User: The target is a reverse transcriptase zinc-binding domain-containing protein from Sorghum bicolor, and the starting binder is a nanobody. Residues are numbered sequentially along each chain shown.
Target sequence: MYHLFFICPFSQACWNFVGITWNLNLPHLGMIIDTRISFGNPVFMEVLITACRSIWCHRNNLIFDGKTCSLANWKAHFKHEFGLICIKSKPSRIDSLLLWLKSIS
Starting nanobody: EVQLQASGGGLVQAGGSLRLSCAASRSISSFLLMGWYRQAPGKQRELVASIFRSGNTNYPDSVKGRFAISRDNAENTVYLQMNSLKPEDTAVYYCNTLTEGLQDFWGQGTQVTVSS

The predicted pose of the binder on its target:
Amino acid sequence: MYHLFFICPFSQACWNFVGITWNLNLPHLGMIIDTRISFGNPVFMEVLITACRSIWCHRNNLIFDGKTCSLANWKAHFKHEFGLICIKSKPSRIDSLLLWLKSIS
Amino acid sequence: EVQLQASGGGLVQAGGSLRLSCAASRSISSFLLMGWYRQAPGKQRELVASIFRSGNTNYPDSVKGRFAISRDNAENTVYLQMNSLKPEDTAVYYCNTLTEGLQDFWGQGTQVTVSS
Repeated sequence: MYHLFFICPFSQACWNFVGITWNLNLPHLGMIIDTRISFGNPVFMEVLITACRSIWCHRNNLIFDGKTCSLANWKAHFKHEFGLICIKSKPSRIDSLLLWLKSIS
Repeated sequence: EVQLQASGGGLVQAGGSLRLSCAASRSISSFLLMGWYRQAPGKQRELVASIFRSGNTNYPDSVKGRFAISRDNAENTVYLQMNSLKPEDTAVYYCNTLTEGLQDFWGQGTQVTVSS
């Protein structure tokens, strides 16, 4: 992942909202492994992928549509996309995903 | 549109019990998740019980063994049975749902006060 993706104030606010703090002193694979351990919740990969995708979509909207940065809009988009993952997940995972989604509301 | 009506709060002595009710304005059988939260003055709102569409429940350690969440789909109501109440359980209690359409709704709170 791109270094500015983690350091930009907007991106940091997004990561903080989902409860992720990166150890930027580590190589990229090490950052992922370290953060998964610190996150401690088995839904980490779904959170990581969804947050990355939502940050990327939000930045594209700023560049191509002339929209301003909005953490509120990012949060709404993230929650919606994560909710879709919950609905499509195996029954054994749905409860854990929903519980986590509610914890960040 | 879902309206949630929380009730059953009140004043109780430590060691006592209360039962909270959360009545929904429509069928709850399809809701993905219903829950109870509480907020004491100067504190952040915290989860105290969840019930999923599957019927599974979840509790934080602070209330596990003392609180029990249940639902009655015929009455469109979710309950919180609170036993062995402590002064630290004093808070406003809110019910909440995440619907099958991924919409989040909150009830107004009901005050629970536990005297020592």
The structures and binding outcomes discussed here are all computed, not measured. First round: assess whether p.Asn96Leu damages predicted binding to the target.

Expert: It does; predicted binding suffers. Asn96 is in the nanobody's third CDR loop, where it is modelled making a hydrogen bond to the target's Lys102. For Leu96 the model settles on no placement that can be trusted, so its new contacts can't be read. A likely reason for the loss is that leucine's side chain is purely hydrophobic and cannot hydrogen-bond to the lysine. The starting design remains the running best.

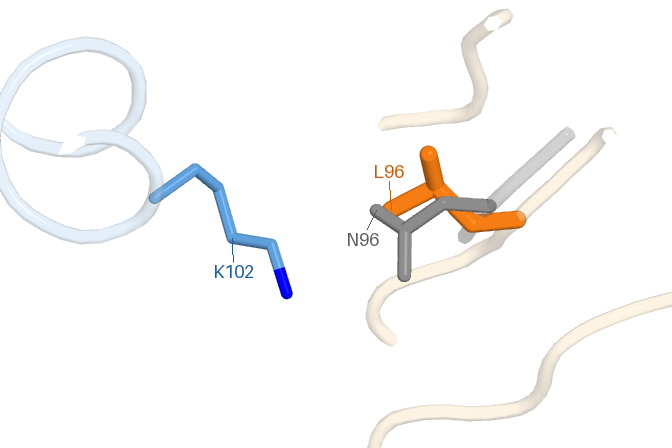
Close-up of p.Asn96Leu, with the old side chain in gray, the new one in orange and the target's Lys102 in blue. Throughout, dashed lines are the polar contacts of just the one model drawn; only those that persist from model to model count as bonds in the text.

User: Next come two substitutions together in the second CDR loop, p.Phe52Tyr and p.Ser54Thr. Is it true that the pair would leave predicted binding unaffected?

Expert: No, binding is predicted to drop. In the starting design, Phe52 lies against the target's Asp95, Leu98 and Leu99, while Ser54 hydrogen-bonds to Asp95. Neither replacement gets a reliable modelled position. Both changes are conservative: tyrosine adds a hydroxyl to the ring, and threonine adds a methyl group beside the hydroxyl. Perhaps this patch has little room for extra atoms, but the round can't say which substitution does the harm. The starting design is still the one to build on.

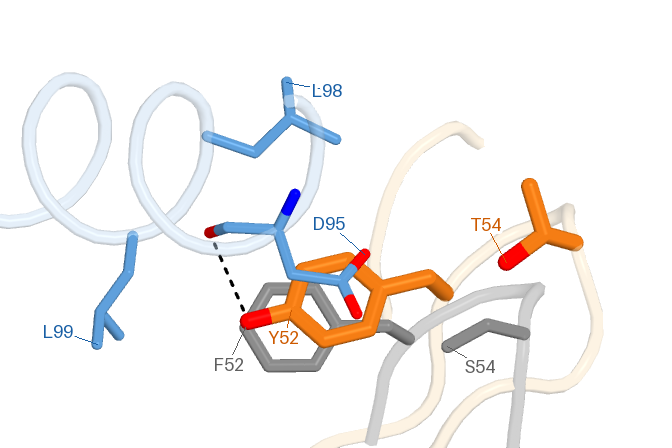
Close-up of p.Phe52Tyr and p.Ser54Thr, with the target's Asp95, Leu98 and Leu99.

User: Back in the third CDR loop, does the p.Leu102Ile variant outperform the running best at predicted binding?

Expert: Yes, it is predicted to outperform it. Leu102 of the nanobody sits against the target's Gly83 and Ile87. Ile102 keeps both contacts and adds His80, and the nanobody's Leu32, in the first CDR loop, now also reaches Ile87. The two side chains are equally greasy and differ only in shape, so the inference is that isoleucine's branching fits this surface a little more fully. Ile102 is carried forward in the new running best.

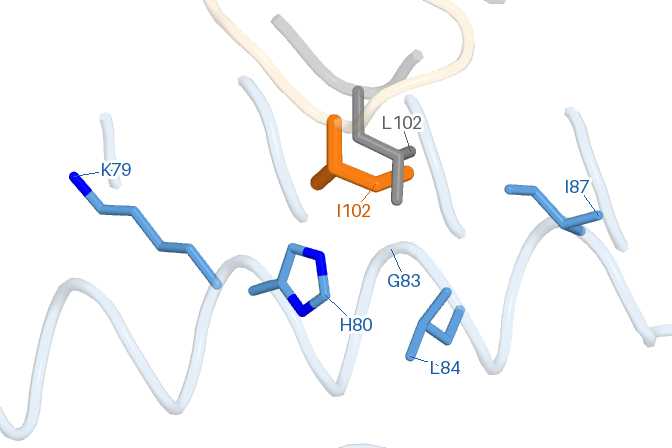
Close-up of p.Leu102Ile, with the target's Lys79, His80, Gly83, Leu84 and Ile87.

User: With Ile102 in place, what's the likely effect of p.Leu33Tyr in the first CDR loop?

Expert: Likely a gain in binding, by prediction. Leu33 touches the target's Leu98 and Lys102; Tyr33 keeps only the Lys102 contact. A shorter contact list doesn't explain an improvement. One tentative inference is that an aromatic ring suits the long, charged lysine side chain better than leucine does. Tyr33 joins Ile102 in the running best.

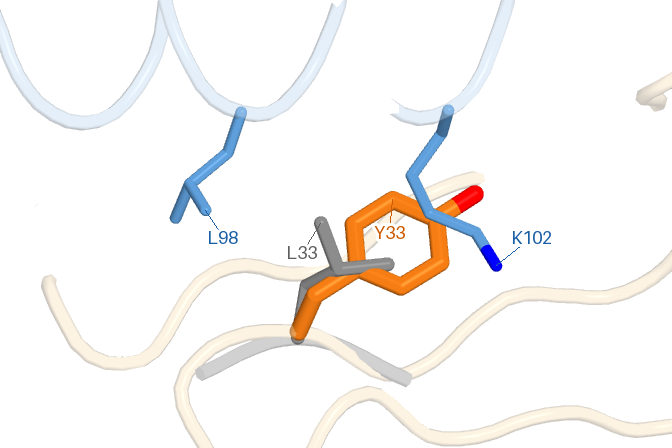
Close-up of p.Leu33Tyr, with the target's Leu98 and Lys102.

User: Now p.Asp104Ser, in the third CDR loop. Does it damage predicted binding to the target?

Expert: It does, and the predicted loss is large. Asp104 forms a salt bridge with the target's Lys102. Serine is small and uncharged, so it can't replace that charge pairing, which probably accounts for much of the fall. The model gives Ser104 no dependable position, so what it does instead is unknown. Asp104 stays, and the running best is unchanged.

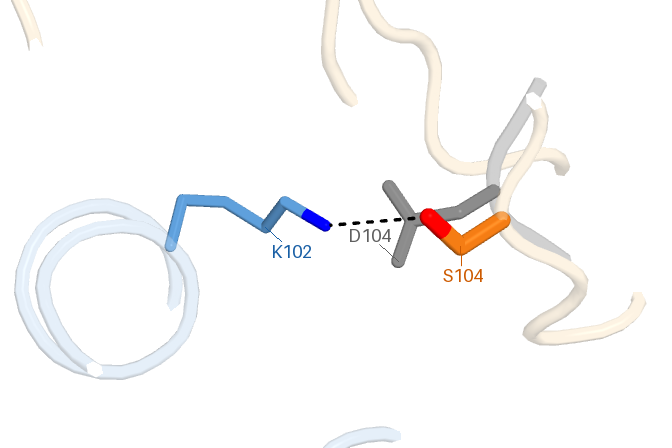
Close-up of p.Asp104Ser, with the target's Lys102.

User: Consider p.Ser54Glu in the second CDR loop. Would it leave predicted binding unaffected?

Expert: No, binding is predicted to drop sharply. Ser54 hydrogen-bonds to the target's Asp95. Glutamate is longer and negatively charged, and it would bring its charge towards an aspartate that is also negative. Repulsion between the two is the natural inference, although Glu54 itself has no confidently modelled position. The running best keeps Ser54.

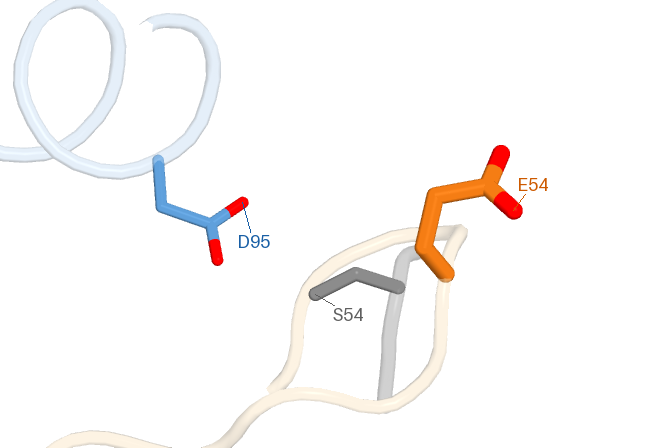
Close-up of p.Ser54Glu, with the target's Asp95.

User: And p.Phe52Asn, two positions earlier in the same loop: does that variant outperform the running best at predicted binding?

Expert: No, it is predicted to underperform badly. Phe52 covers Leu98 and Leu99 on the target and also touches Asp95. Asparagine is smaller and polar, so it offers little to two leucines; losing that hydrophobic contact is the probable cause. Its own placement is too uncertain to describe. Phe52 remains in the running best.

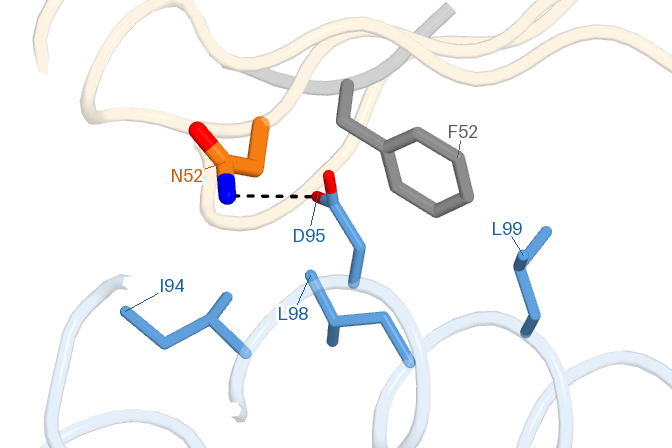
Close-up of p.Phe52Asn, with the target's Ile94, Asp95, Leu98 and Leu99.

User: Next, a pair in the second CDR loop: p.Ser50Asp with p.Ser54Asp. What's the likely effect?

Expert: Likely a large loss in binding, by prediction. Ser50 makes only marginal contact with the target's Leu99, whereas Ser54 holds its hydrogen bond to Asp95. The pair brings in two negative charges, one of them at the position facing Asp95, so repulsion is again a reasonable inference. Neither new aspartate is placed reliably, and the round doesn't separate their effects. Both serines stay in the running best.

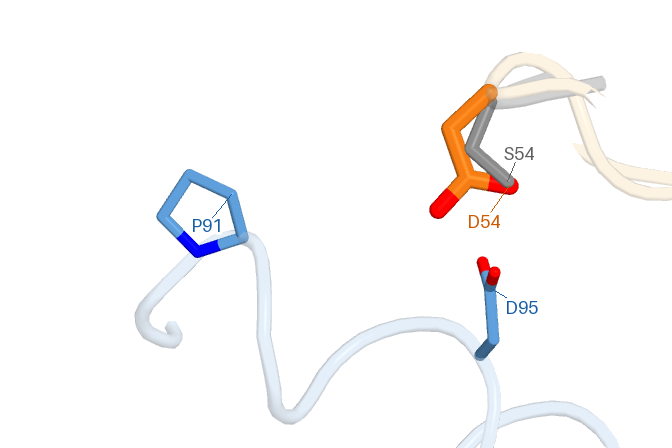
Close-up of p.Ser54Asp laid onto the earlier design's pose, with the target's Pro91 and Asp95.

User: Another pair, this time across two loops: p.Leu32Met in the first CDR and p.Asp104Trp in the third. Assess whether they damage predicted binding.

Expert: They do; predicted binding falls heavily. Leu32 touches the target's Ile87 and Leu98, and Asp104 has its salt bridge with Lys102. Methionine is still hydrophobic, but tryptophan is bulky and carries no negative charge to pair with the lysine. That lost charge is a plausible main cause, yet the two changes were made together and neither residue is confidently positioned. Leu32 and Asp104 are both retained.

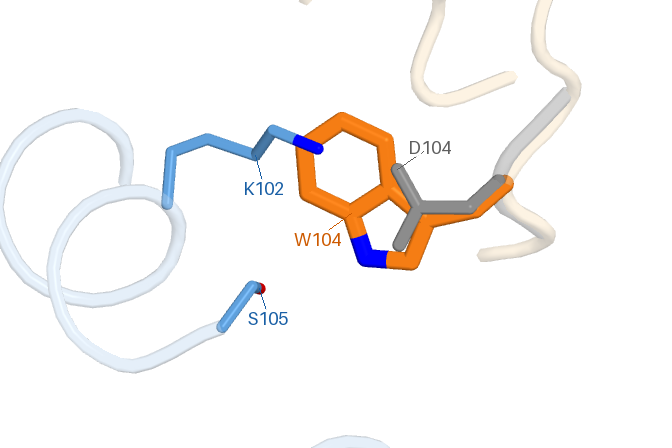
Close-up of p.Asp104Trp laid onto the earlier design's pose, with the target's Lys102 and Ser105.

User: Now p.Tyr33Phe together with p.Asn96Asp. Is it true that this pair would leave predicted binding unaffected?

Expert: No, binding is predicted to rise. Phe33 still lies against the target's Lys102, as Tyr33 did. At position 96, the hydrogen bond to Lys102 becomes a salt bridge. Two framework residues of the nanobody join in as well: Tyr37 hydrogen-bonds to the backbone of Lys102, and Leu47 touches that lysine's side. Leu32 gives up Leu98. A second negative charge near Lys102 is a sensible reason for a gain, but this round alone can't divide the credit between the two substitutions. The running best now carries Phe33, Asp96 and Ile102.

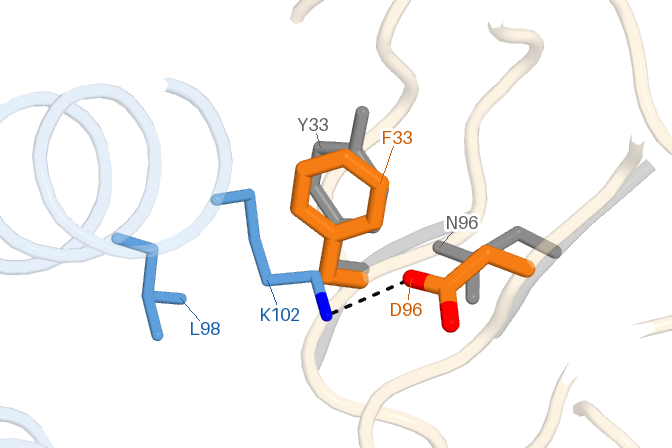
Close-up of p.Tyr33Phe and p.Asn96Asp, with the target's Leu98 and Lys102.

User: Staying at position 33, does the p.Phe33Lys variant outperform the new running best at predicted binding?

Expert: No, it is predicted to do far worse. Phe33 rests against the target's Lys102, and lysine would place a second positive charge in that neighbourhood. Like charges repel, which is the likely explanation, though the model offers no trustworthy position for Lys33. The running best keeps Phe33.

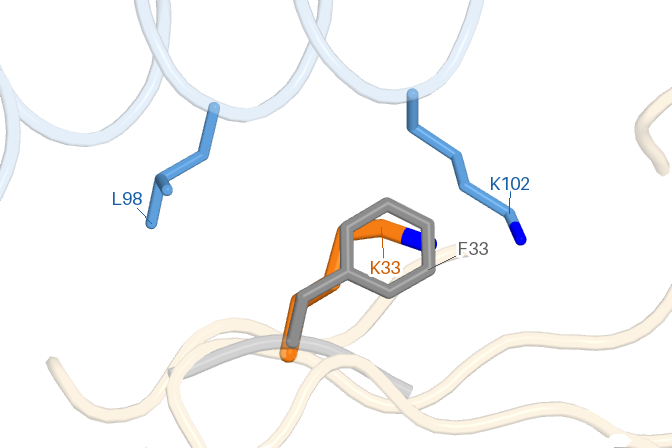
Close-up of p.Phe33Lys, with the target's Leu98 and Lys102.

User: What's the likely effect of p.Phe33Tyr, which puts tyrosine back while Asp96 stays?

Expert: Likely a loss in binding, by prediction. Tyr33 still touches the target's Lys102, and Leu32 regains Leu98, but Tyr37's hydrogen bond to the Lys102 backbone and Leu47's contact with that residue both disappear. The extra hydroxyl may disturb this arrangement. The comparison isolates one point: with Asp96 present, phenylalanine is favored over tyrosine. What Asp96 contributes by itself is still unmeasured by any comparison here. Phe33 stays.

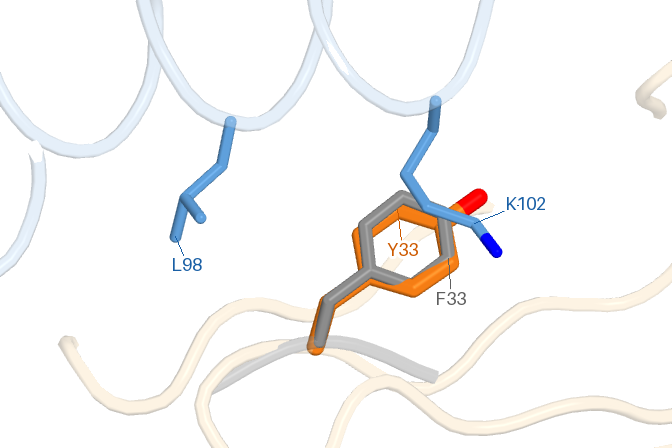
Close-up of p.Phe33Tyr, with the target's Leu98 and Lys102.

User: Turning to the third CDR loop, does p.Gly101Arg damage predicted binding to the target?

Expert: It doesn't; predicted binding is stable. Gly101 only grazes the target's His80, and Arg101 does no more than that. A large, positively charged side chain here apparently finds no useful partner and meets no serious obstacle, which suggests that the position lies at the margin of the interface. With no gain to carry forward, the running best retains Gly101.

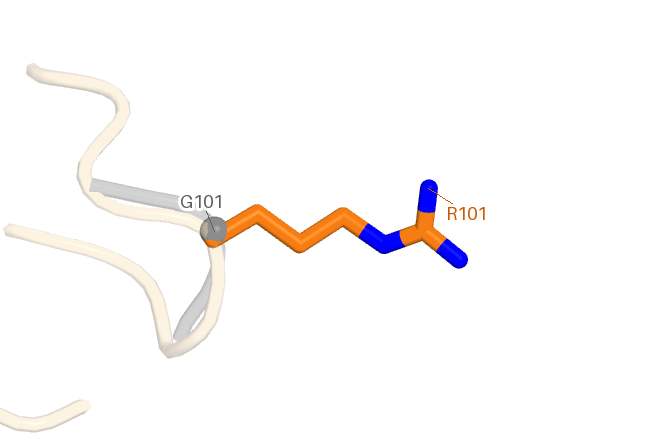
Close-up of p.Gly101Arg, where no target residue is close enough to be drawn.

User: Next is p.Ile102Leu, which restores the original leucine in the current background. Would predicted binding be unaffected?

Expert: Yes, essentially unaffected, by prediction. Ile102 currently touches the target's His80 and Gly83. Leu102 gives up His80 but keeps Gly83 and reaches Leu84 and Ile87, so one set of hydrophobic contacts seems to stand in for another. The isoleucine was favored in the starting design, yet that advantage doesn't show now that positions 33 and 96 have changed. Ile102 stays in the running best.

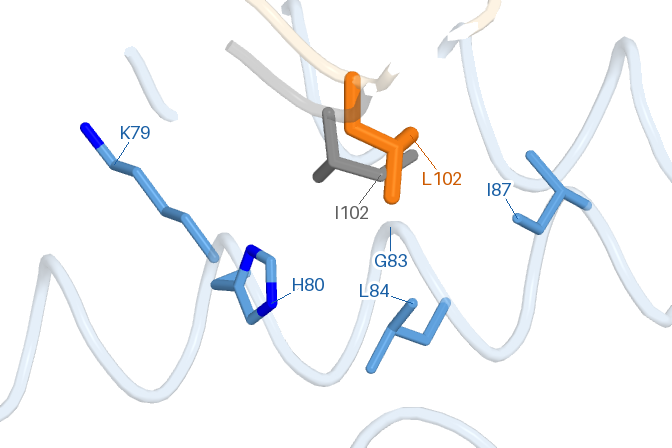
Close-up of p.Ile102Leu, with the target's Lys79, His80, Gly83, Leu84 and Ile87.

User: Now p.Phe33Ala paired with p.Gly101His. Does this variant outperform the running best at predicted binding?

Expert: No, the two are predicted to perform alike. Ala33 still touches the target's Lys102, and Leu32 picks up Leu98. His101 has no lasting contact with the target, and Asp104 loses its salt bridge with Lys102. The contacts don't really explain why a lost salt bridge costs so little. The result also cautions against treating an aromatic ring at 33 as essential, although His101 could be masking a cost. The running best is unchanged.

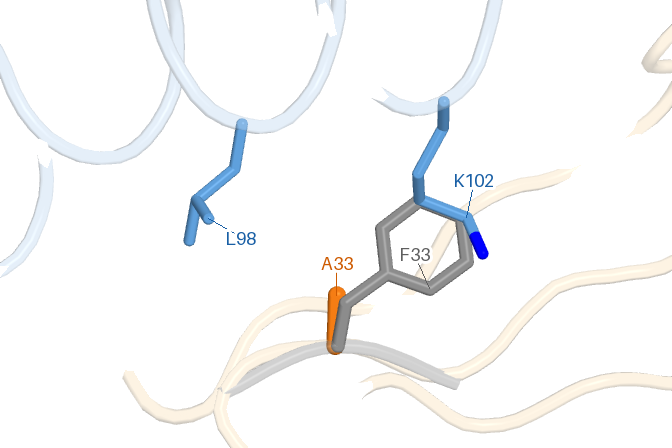
Close-up of p.Phe33Ala, with the target's Leu98 and Lys102.

User: What's the likely effect of p.Phe33Leu, which brings back the starting residue at that position?

Expert: Likely a loss in binding, by prediction. Leu33 touches both Leu98 and Lys102 of the target, and Leu32 gains Leu98 too. Against that, Tyr37's hydrogen bond to the Lys102 backbone and Leu47's contact with Lys102 vanish, just as they do with Tyr33. Extra contact with Leu98 evidently doesn't compensate in the prediction. Phe33 is kept.

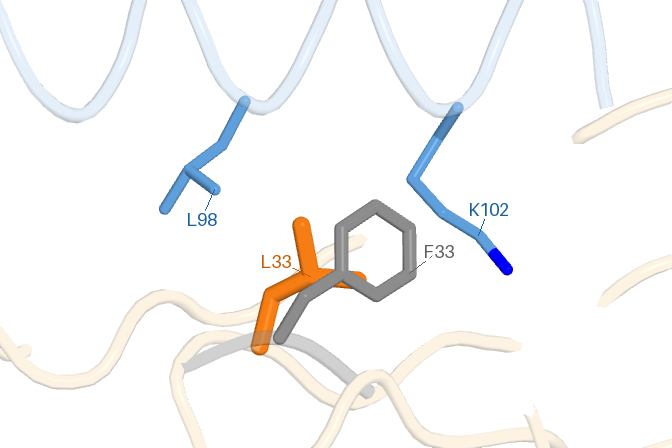
Close-up of p.Phe33Leu, with the target's Leu98 and Lys102.

User: And p.Ser50Thr in the second CDR loop: does it damage predicted binding?

Expert: It does; predicted binding suffers. Thr50 makes the same slight contact with the target's Leu99 as Ser50. The differences lie elsewhere: Leu32 gains Leu98, while Leu47 lets go of Lys102. Threonine's added bulk may shift the neighbouring residues, but the contacts give only a partial explanation. Ser50 stays, and so does the running best.

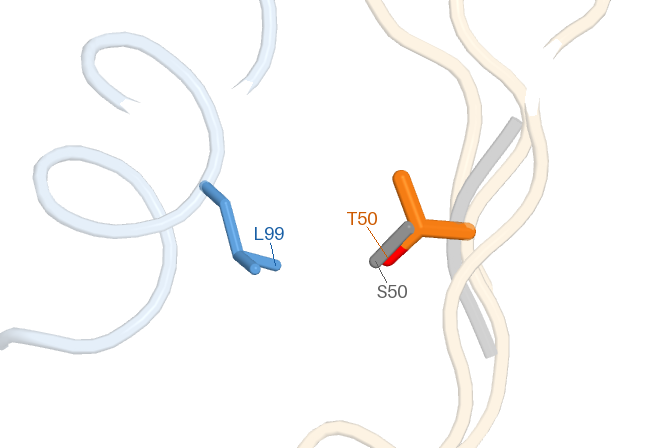
Close-up of p.Ser50Thr, with the target's Leu99.

User: Which design is the overall best, then, and how does it compare with the start?

Expert: It is the one carrying Phe33, Asp96 and Ile102, in place of Leu33, Asn96 and Leu102. It is predicted to bind far better than the starting design, and its modelled interface earns moderate confidence.
Final nanobody: EVQLQASGGGLVQAGGSLRLSCAASRSISSFLFMGWYRQAPGKQRELVASIFRSGNTNYPDSVKGRFAISRDNAENTVYLQMNSLKPEDTAVYYCDTLTEGIQDFWGQGTQVTVSS

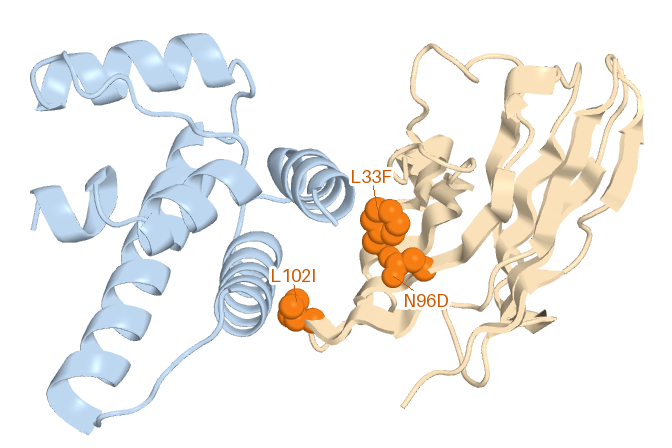
The whole final complex, with the target in pale blue, the nanobody in pale orange, and the side chains that differ from the start as orange spheres.

User: What does this target want from a binder?

Expert: Above all, the predictions favor negative charge around the target's Lys102. Asp104 is the clearest case: serine there is very costly, and so is tryptophan, though that came with a second change. At 96, leucine is worse than asparagine, and aspartate belongs to a winning pair, so its own share remains unproven.

Position 33, also beside Lys102, should avoid positive charge. Phenylalanine is favored over tyrosine and leucine in the final background, while alanine holds level only in company with His101. Both weaker single substitutions lose the Tyr37 and Leu47 contacts with Lys102, so preserving that framework support looks worthwhile.

Around the target's Asp95, Leu98 and Leu99, the predictions favor a large hydrophobic ring at 52 and a small hydroxyl side chain at 54. Asparagine at 52 and glutamate at 54 are both very costly, and negative charge near Asp95 is best avoided. Even the mild tyrosine and threonine pair loses ground. Position 50 prefers serine to threonine.

Against His80, Gly83 and Ile87, position 102 needs a medium-sized aliphatic side chain; isoleucine helps at first, but leucine matches it later. Position 101 tolerates arginine without rewarding it. Asn56, which hydrogen-bonds to Asp95, and Asn58, which touches Leu99, are part of the modelled interface too, but no substitution tests them, so their importance remains open.